Nanobody design against human nucleoredoxin-like protein 2

The surface of human nucleoredoxin-like protein 2 (NXNL2) covered by this nanobody had three parts: a largely hydrophobic patch beside an exposed stretch of backbone, a helix mixing acidic and nonpolar side chains, and a highly charged helix rich in arginine.

Target sequence: MVDILGERHLVTCKGATVEAEAALQNKVVALYFAAARCAPSRDFTPLLCDFYTALVAEARRPAPFEVVFVSADGSSQEMLDFMRELHGAWLALPFHDPYRHELRKRYNVTAIPKLVIVKQNGEVITNKGRKQIRERGLACFQDWVEAADIFQNFSV

Starting nanobody: QLQLVESGGGLVQPGGSLRLSCEASGFTFSDYAMGWYRQAPGKQRELVAFITSGGSTNYADSVKGRFTISRDNAKNTVYLQMNSLRPEDTAIYYCAAGEYTIEWDSGSYQVTYDYWGKGTPVTVSS

Folding the sequences together gives this model.
């Protein structure tokens, strides 16, 4: 993750700070561009939460998968309320981190919600993560982990 | 794969009513936004109504107050109740399923439909 997040910190929905490199190393990373006041984001977020929960939070052997929320919210409070209300136990860029805008530009995100699945070096595995989850459910993760060349035992 | 089959079209007099149905077969009907579109001869296909996976609705101005979109996720079906029909409502009506998003800068909805039905014809005439 050095190429896309460097030495940045990420936050949890409870406000705890974690180092991005430690939290994301050797994982498939989903960059989740969304906002609380965006109805399509609110409609999709529960599906992503179920997907994440099944792979990571409630799995017997957690999959090497992490979600990084990249907020388009207008305030820190809106962002945190959204995370607490609908998100899974994943991570986010801090609201005040201007890198949120650089990631939007890097991945050419013009509309939200958007789910971009990336390798450790920031290379795109797919920019159609929402469609793949919706159509294939948990099965799509096997393709992502193979594309990322990550070899770790996990439950699906 | 999601497949969409429309039904309920036909010939009706002005002022009459029809109820269109679109039955989906596929993996995750409840996760899709569903739309009704129509195309009159010689015209472009246009939005009539859509309903989000969360149940919010949107209508073309020409049909507001007369048409109602609804969905029944247990039956994998979306409906269009058409009341007070007019001759200008004559068209082939298509069911569609896909994603909707909001453009970051404008706040405008953007809809990408991945699946379309074959259409059901509706004729409104005396």
């Amino acid at each position: 993750m050095v190429d896309i997040l460097g030495e940045r910190h990420l936050v949890t929905c409870k406000g705890a700070t974690v180092e991005a490199e430690a939290a994301l190393q050797n994982k498939v990373v989903a960059l989740y561009f969304a906002a609380a006041r965006c109805a399509p984001s609110r409609d999709f977020t529960p599906l992503l939460c179920d997907f994440y929960t099944a792979l990571v939070a409630e799995a017997r052997r957690p999959a090497p998968f992490e979600v990084v929320f990249v907020s388009a919210d207008g305030s820190s409070q809106e962002m945190l309320d959204f995370m607490r209300e609908l998100h899974g136990a994943w991570l986010a860029l801090p609201f005040h981190d201007p890198y949120r805008h650089e990631l939007r530009k890097r991945y050419n995100v013009t509309a939200i919600p958007k789910l971009v699945i990336v390798k450790q070096n920031g290379e795109v595995i797919t920019n159609k993560g929402r469609k793949q989850i919706r159509e294939r459910g948990l099965a799509c993760f096997q393709d992502w982990v193979e594309a990322a060349d990550i070899f770790q035992n996990f439950s699906v | 794969q999601l497949q969409l089959v429309e039904s309920g079209g036909g010939l009706v007099q002005p002022g009459g009513s029809l109820r269109l149905s679109c039955e989906a077969s596929g993996f995750t009907f409840s996760d899709y936004a569903m739309g009704w579109y129509r195309q009159a001869p010689g015209k472009q296909r246009e939005l009539v109504a859509f309903i989000t996976s969360g149940g919010s609705t949107n209508y073309a101005d020409s049909v507001k107050g007369r048409f109602t979109i609804s969905r029944d996720n247990a039956k994998n079906t979306v409906y269009l109740q058409m009341n007070s029909l007019r001759p200008e409502d004559t068209a082939i009506y298509y069911c569609a399923a896909g994603e909707y998003t909001i453009e970051w800068d404008s706040g405008s909805y953007q809809v990408t439909y991945d699946y379309w039905g074959k259409g059901t014809p509706v004729t409104v005439s005396s």

Residues are numbered sequentially along each chain, not by an antibody scheme. At the start, I102 and W104 in the binder's CDR3 made backbone hydrogen bonds with target I112 and T110, respectively. Binder E99 formed salt bridges with target R130 and R134 on the charged helix, where CDR1 also rested. All structures and outcomes here came from computational predictions of the complex, not from measurements. Each candidate was compared with the parent sequence, the best design up to that point.

1. The first candidate combined S53→R in CDR2 with Q110→E in CDR3, whose original residues only grazed target D43 and A111, respectively. It ranked lower and was dropped. R53 hydrogen-bonded to the backbone of target D43, but CDR1 lost contacts with target R134 and L47, perhaps outweighing that gain.

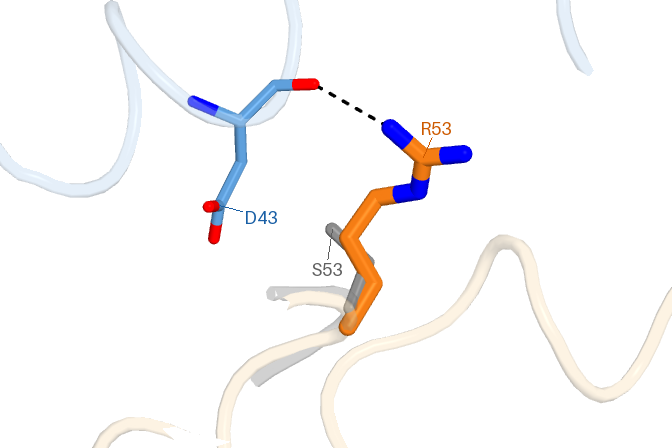
The S53→R swap beside target D43, with the old side chain gray, the new one orange and the target blue. Only one of the repeated predictions is pictured each time, with dashes for its possible hydrogen bonds; a bond that most other predictions lack is treated as absent in the text.

2. D31→E changed a CDR1 residue lying against target L47 and R134, and came with Q110→E. The modelled interaction was about as strong as before, so the parent sequence stayed. E31 kept both neighbors, suggesting room for a longer acid.

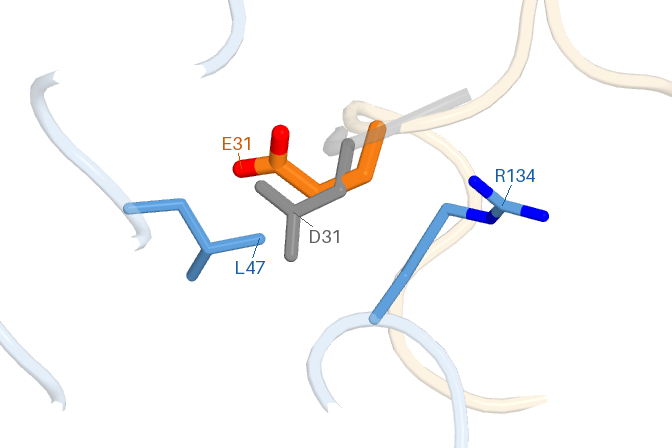
D31→E with target L47 and R134.

3. Next, Q110→E was paired with E103→V, at a CDR3 position that brushed target T110 and A111. This candidate scored below the parent sequence. Valine packed no more closely than glutamate, and binder F27 lost target R134, though these small changes did not clearly explain the decline.

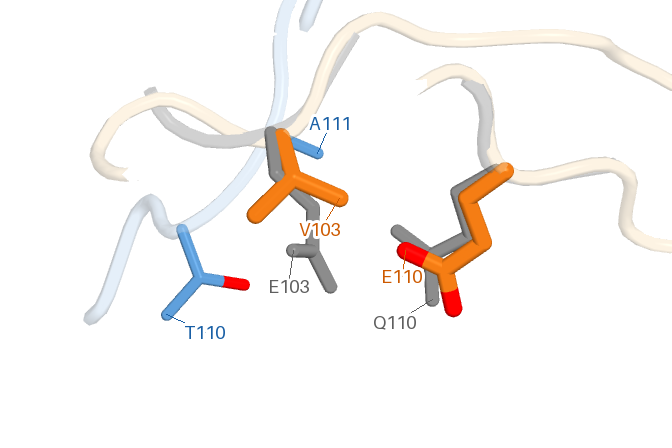
E103→V and Q110→E near target T110 and A111.

4. W104→Y, again with Q110→E, replaced the tryptophan nestled among target F33, A72, R104, V109 and I112. The ranking hardly moved, and neither swap was kept. Tyrosine retained the backbone bond and lay against target A72, R104 and T110, so a smaller aromatic ring apparently could serve.

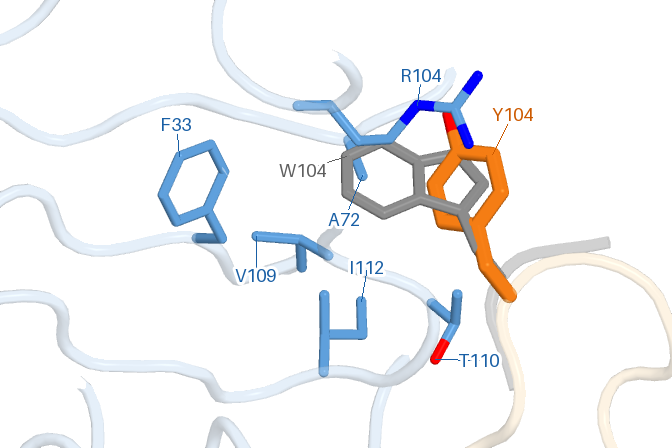
W104→Y among target F33, A72, R104, V109, T110 and I112.

5. Q110→Y alone replaced the glutamine skimming target A111. The candidate was predicted to bind more tightly and became the parent sequence. Y110 had no lasting target contact, but binder D31 gained salt bridges to target R130 and R134 and traded L47 for F44. The benefit was probably indirect, perhaps through how the loops settled.

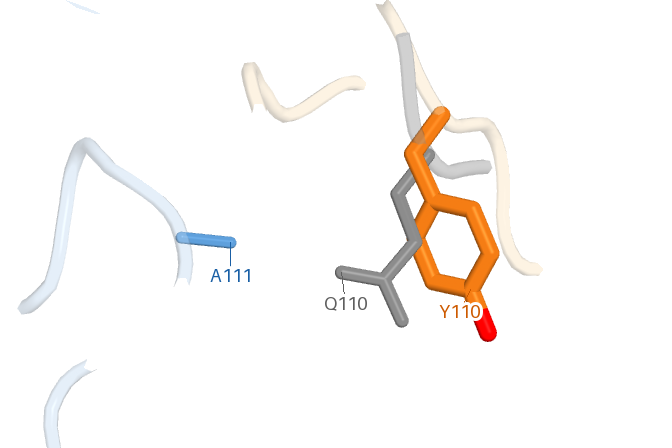
Q110→Y beside target A111.

6. E103→Q and Y110→E altered the glutamate at the edge of target T110 and A111 and the newly introduced tyrosine. The modelled interaction got stronger, and both swaps were carried forward. The contacts were essentially unchanged, so they neither explained the gain nor showed which swap supplied it.

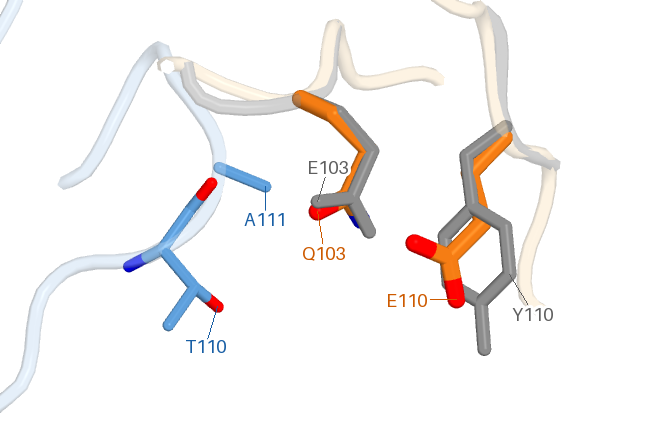
E103→Q and Y110→E with target T110 and A111.

7. F50→Y changed a CDR2 residue with no stable target partner, while Q103→E restored the acid near target T110 and A111. This candidate ranked far lower. The nanobody could not be placed reliably on the target, leaving no contacts to interpret.

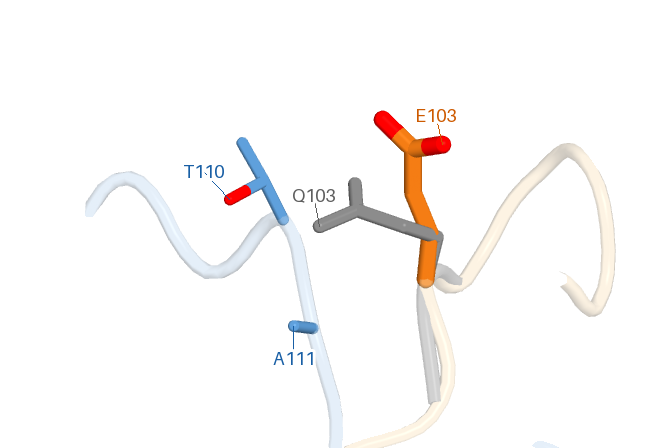
Q103→E near target T110 and A111.

8. Three CDR3 swaps came together: E99→D, Q103→F and D105→Q. E99 had bridged target R130 and R134, Q103 had brushed target T110 and A111, and D105 had paired with target R104. The result was expected to be a weaker binder and was set aside. Although F103 packed against its two neighbors, D99 reached only R134 and Q105 lost its partner. The missing salt bridges plausibly cost more than the packing returned.

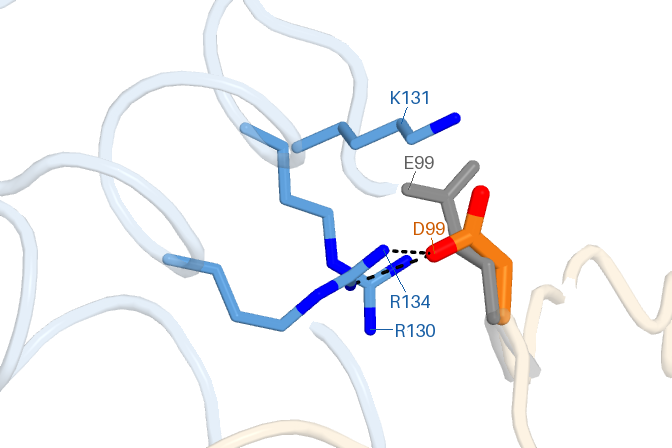
E99→D with target R130, K131 and R134.

9. T28→D, at a CDR1 position then making no consistent contact, was combined with Q103→E. The candidate scored far below the parent sequence. D28 merely grazed target R134 and E103 remained peripheral, so the contacts offered little explanation.

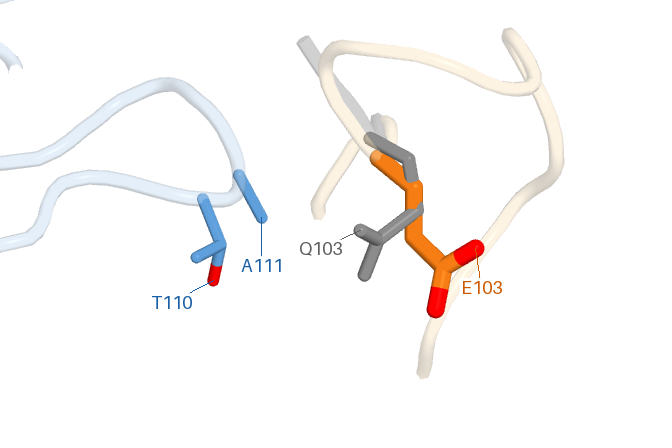
Q103→E beside target T110 and A111.

10. Q103→E next accompanied W104→L, which replaced the large ring in the hydrophobic patch. Predicted binding was much weaker. Leucine kept the backbone bond but missed target F33, A72 and V109, and binder D31 lost its salt bridges. Poorer filling of the patch may have contributed, but could not be separated from the other swap.

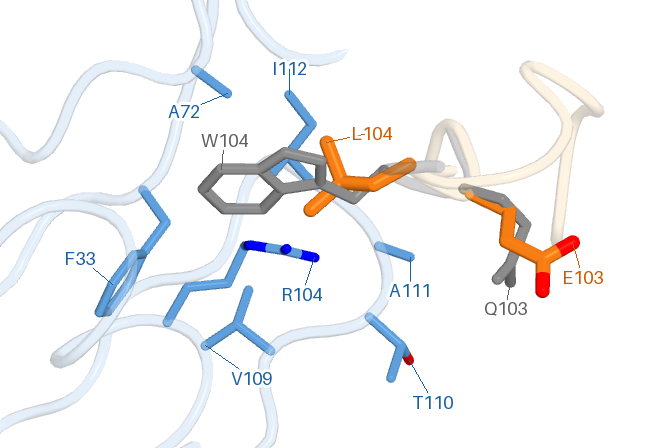
W104→L and Q103→E with target F33, A72, R104, V109, T110, A111 and I112.

11. S56→Y, at a CDR2 position without a regular target contact, was tried with Q103→E. The modelled interaction weakened sharply. Y56 found no partner, and binder D31 again lost its salt bridges. Q103→E was common to all the steep declines so far, which suggested that glutamine suited this background better, although the swap was never made alone.

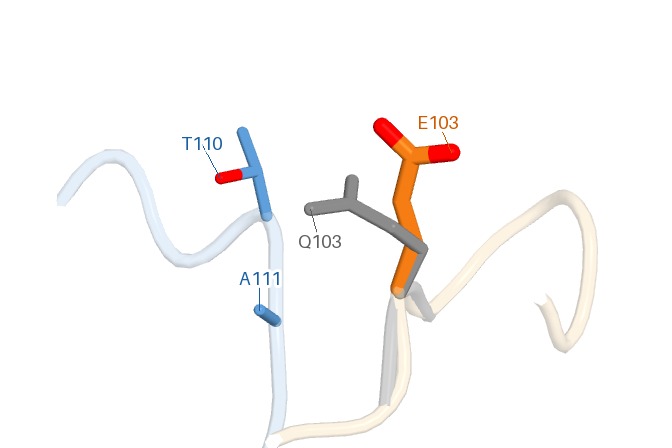
Q103→E alongside target T110 and A111.

12. This candidate carried S53→Y, S56→R, I102→M and Q103→E. I102 had rested on target C38 and P40, while the others made marginal contact at most. It ranked slightly higher, and all four swaps entered the parent sequence. M102 kept the backbone bond and packed against target C38 and I112, Y53 reached target L47, and binder Y109 hydrogen-bonded to the backbone of target R37 and A39. R56 had no settled partner. Together, the gains may have offset a cost from E103.

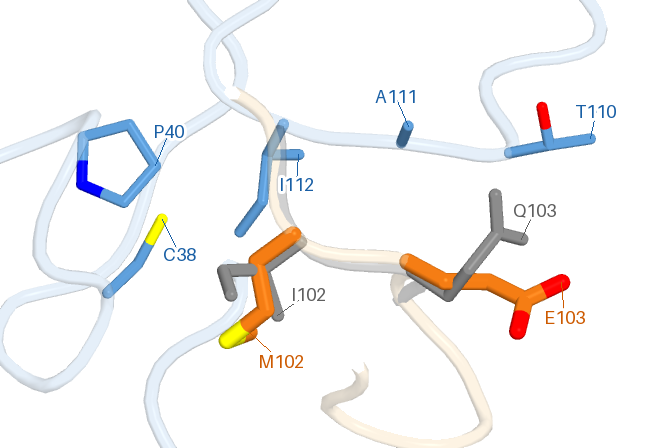
I102→M and Q103→E with target C38, P40, T110, A111 and I112.

13. S30→Y, E103→V and Y113→F replaced a CDR1 serine against target L47, the peripheral glutamate and a CDR3 tyrosine with no persistent contact. The candidate scored about level with the parent sequence and was not adopted. Y30 only skimmed target L47 and R134, and the other two engaged nothing new, so the extra nonpolar surface seemed to go unused.

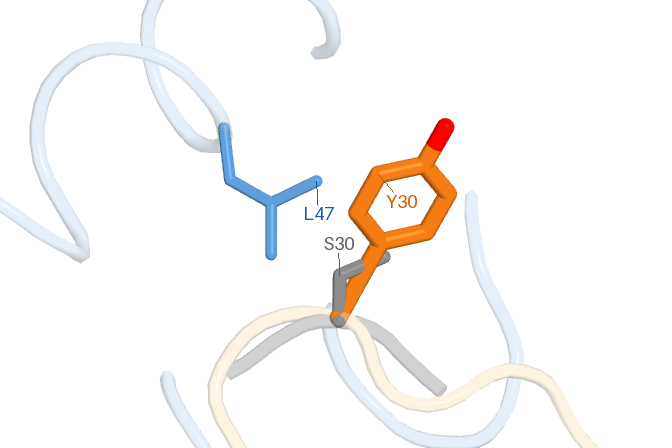
S30→Y beside target L47.

14. F27→S and T28→I in CDR1 came with N58→Y in CDR2. Of the old residues, only T28 approached the target, lightly, at R134. Predicted binding was little changed, and the parent sequence stood. S27 hydrogen-bonded to the backbone of target I133, R134 and G137, and binder F29 gained packing, but binder D31 and Y32 lost contacts. CDR1 appeared to have exchanged one arrangement for a comparable one.

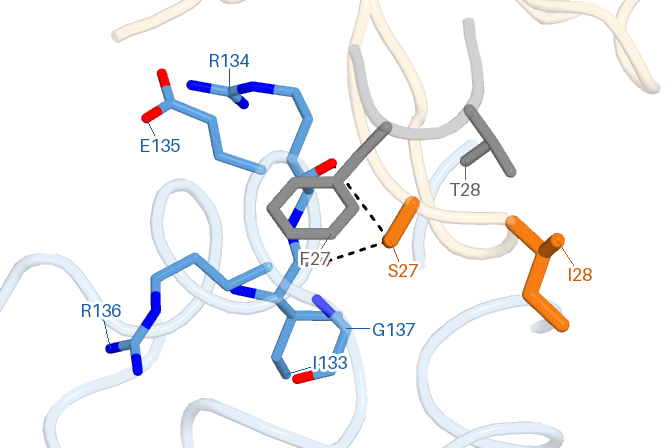
F27→S and T28→I with target I133 through G137.

15. F27→Y and S30→R changed the unengaged phenylalanine and the serine on target L47. The candidate was expected to be a stronger binder, and both swaps were kept. Y27 lay against target E135, R136 and G137, while R30 preserved the L47 contact and added a salt bridge to target D50. Arginine's long stem and charged tip probably suited that mixed helix, though either swap could have driven the gain.

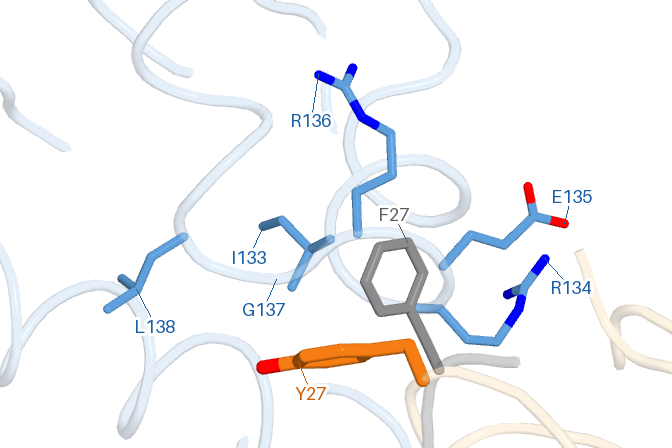
F27→Y with target I133 through L138.

16. Y27→V alone removed the ring lying along target E135, R136 and G137. The ranking held steady, and tyrosine remained in the parent sequence. Valine touched only E135, which binder Y32 now also engaged, so the ring seemed dispensable.

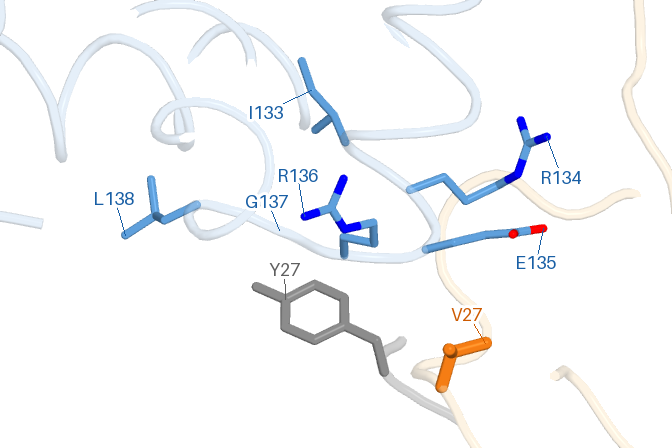
Y27→V with target I133 through L138.

17. T101→V and W104→E replaced a CDR3 threonine loosely adjoining target P40, A111, I112 and R130, and the tryptophan in the hydrophobic patch. This candidate was predicted to bind far more weakly. V101 packed against target A111 and I112, and E104 formed a salt bridge with target R104, but the tryptophan's other packing partners were lost. A charge pair probably could not replace that broad nonpolar contact.

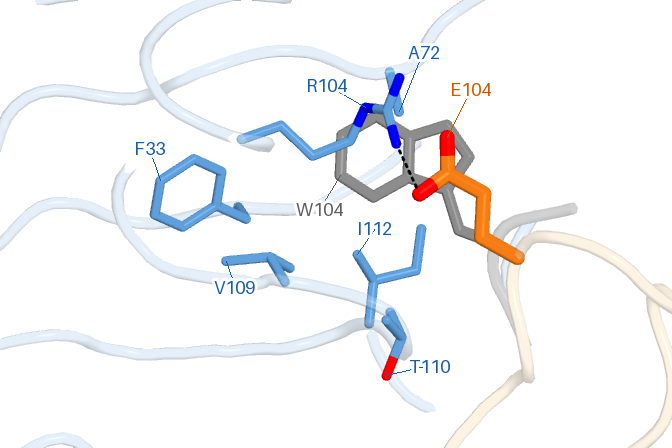
W104→E among target F33, A72, R104, V109, T110 and I112.

The best design was candidate 15, which ranked far above the start and had a confidently predicted interface. It carried F27→Y, S30→R, S53→Y, S56→R, I102→M and Q110→E.

Final nanobody: QLQLVESGGGLVQPGGSLRLSCEASGYTFRDYAMGWYRQAPGKQRELVAFITYGGRTNYADSVKGRFTISRDNAKNTVYLQMNSLRPEDTAIYYCAAGEYTMEWDSGSYEVTYDYWGKGTPVTVSS

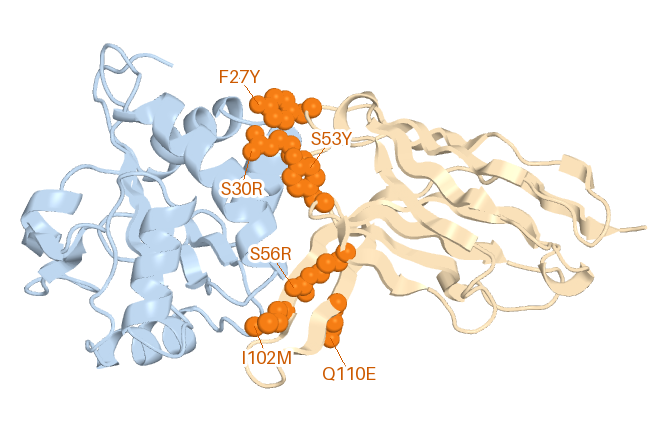
The final complex, with the target pale blue, the binder pale orange and side chains differing from the start as orange spheres.

Overall, the predictions favored a CDR3 that paired its backbone with target T110 and I112, with a hydrophobic side chain at binder position 102 and an aromatic one at 104. They favored acids at binder positions 31 and 99 facing target R130 and R134, and at 105 facing target R104. Along the mixed helix, the best design set Y100 and Y109 against target A39 and P40, and R30 across target L47 and D50. Binder position 27 was permissive, while 103 and 110 appeared to matter in ways that depended on the surrounding sequence.

The changes to avoid, all seen only in combinations, were leucine or glutamate at binder position 104, shortening E99 while neutralizing D105, and returning Q103 to glutamate without compensating gains elsewhere.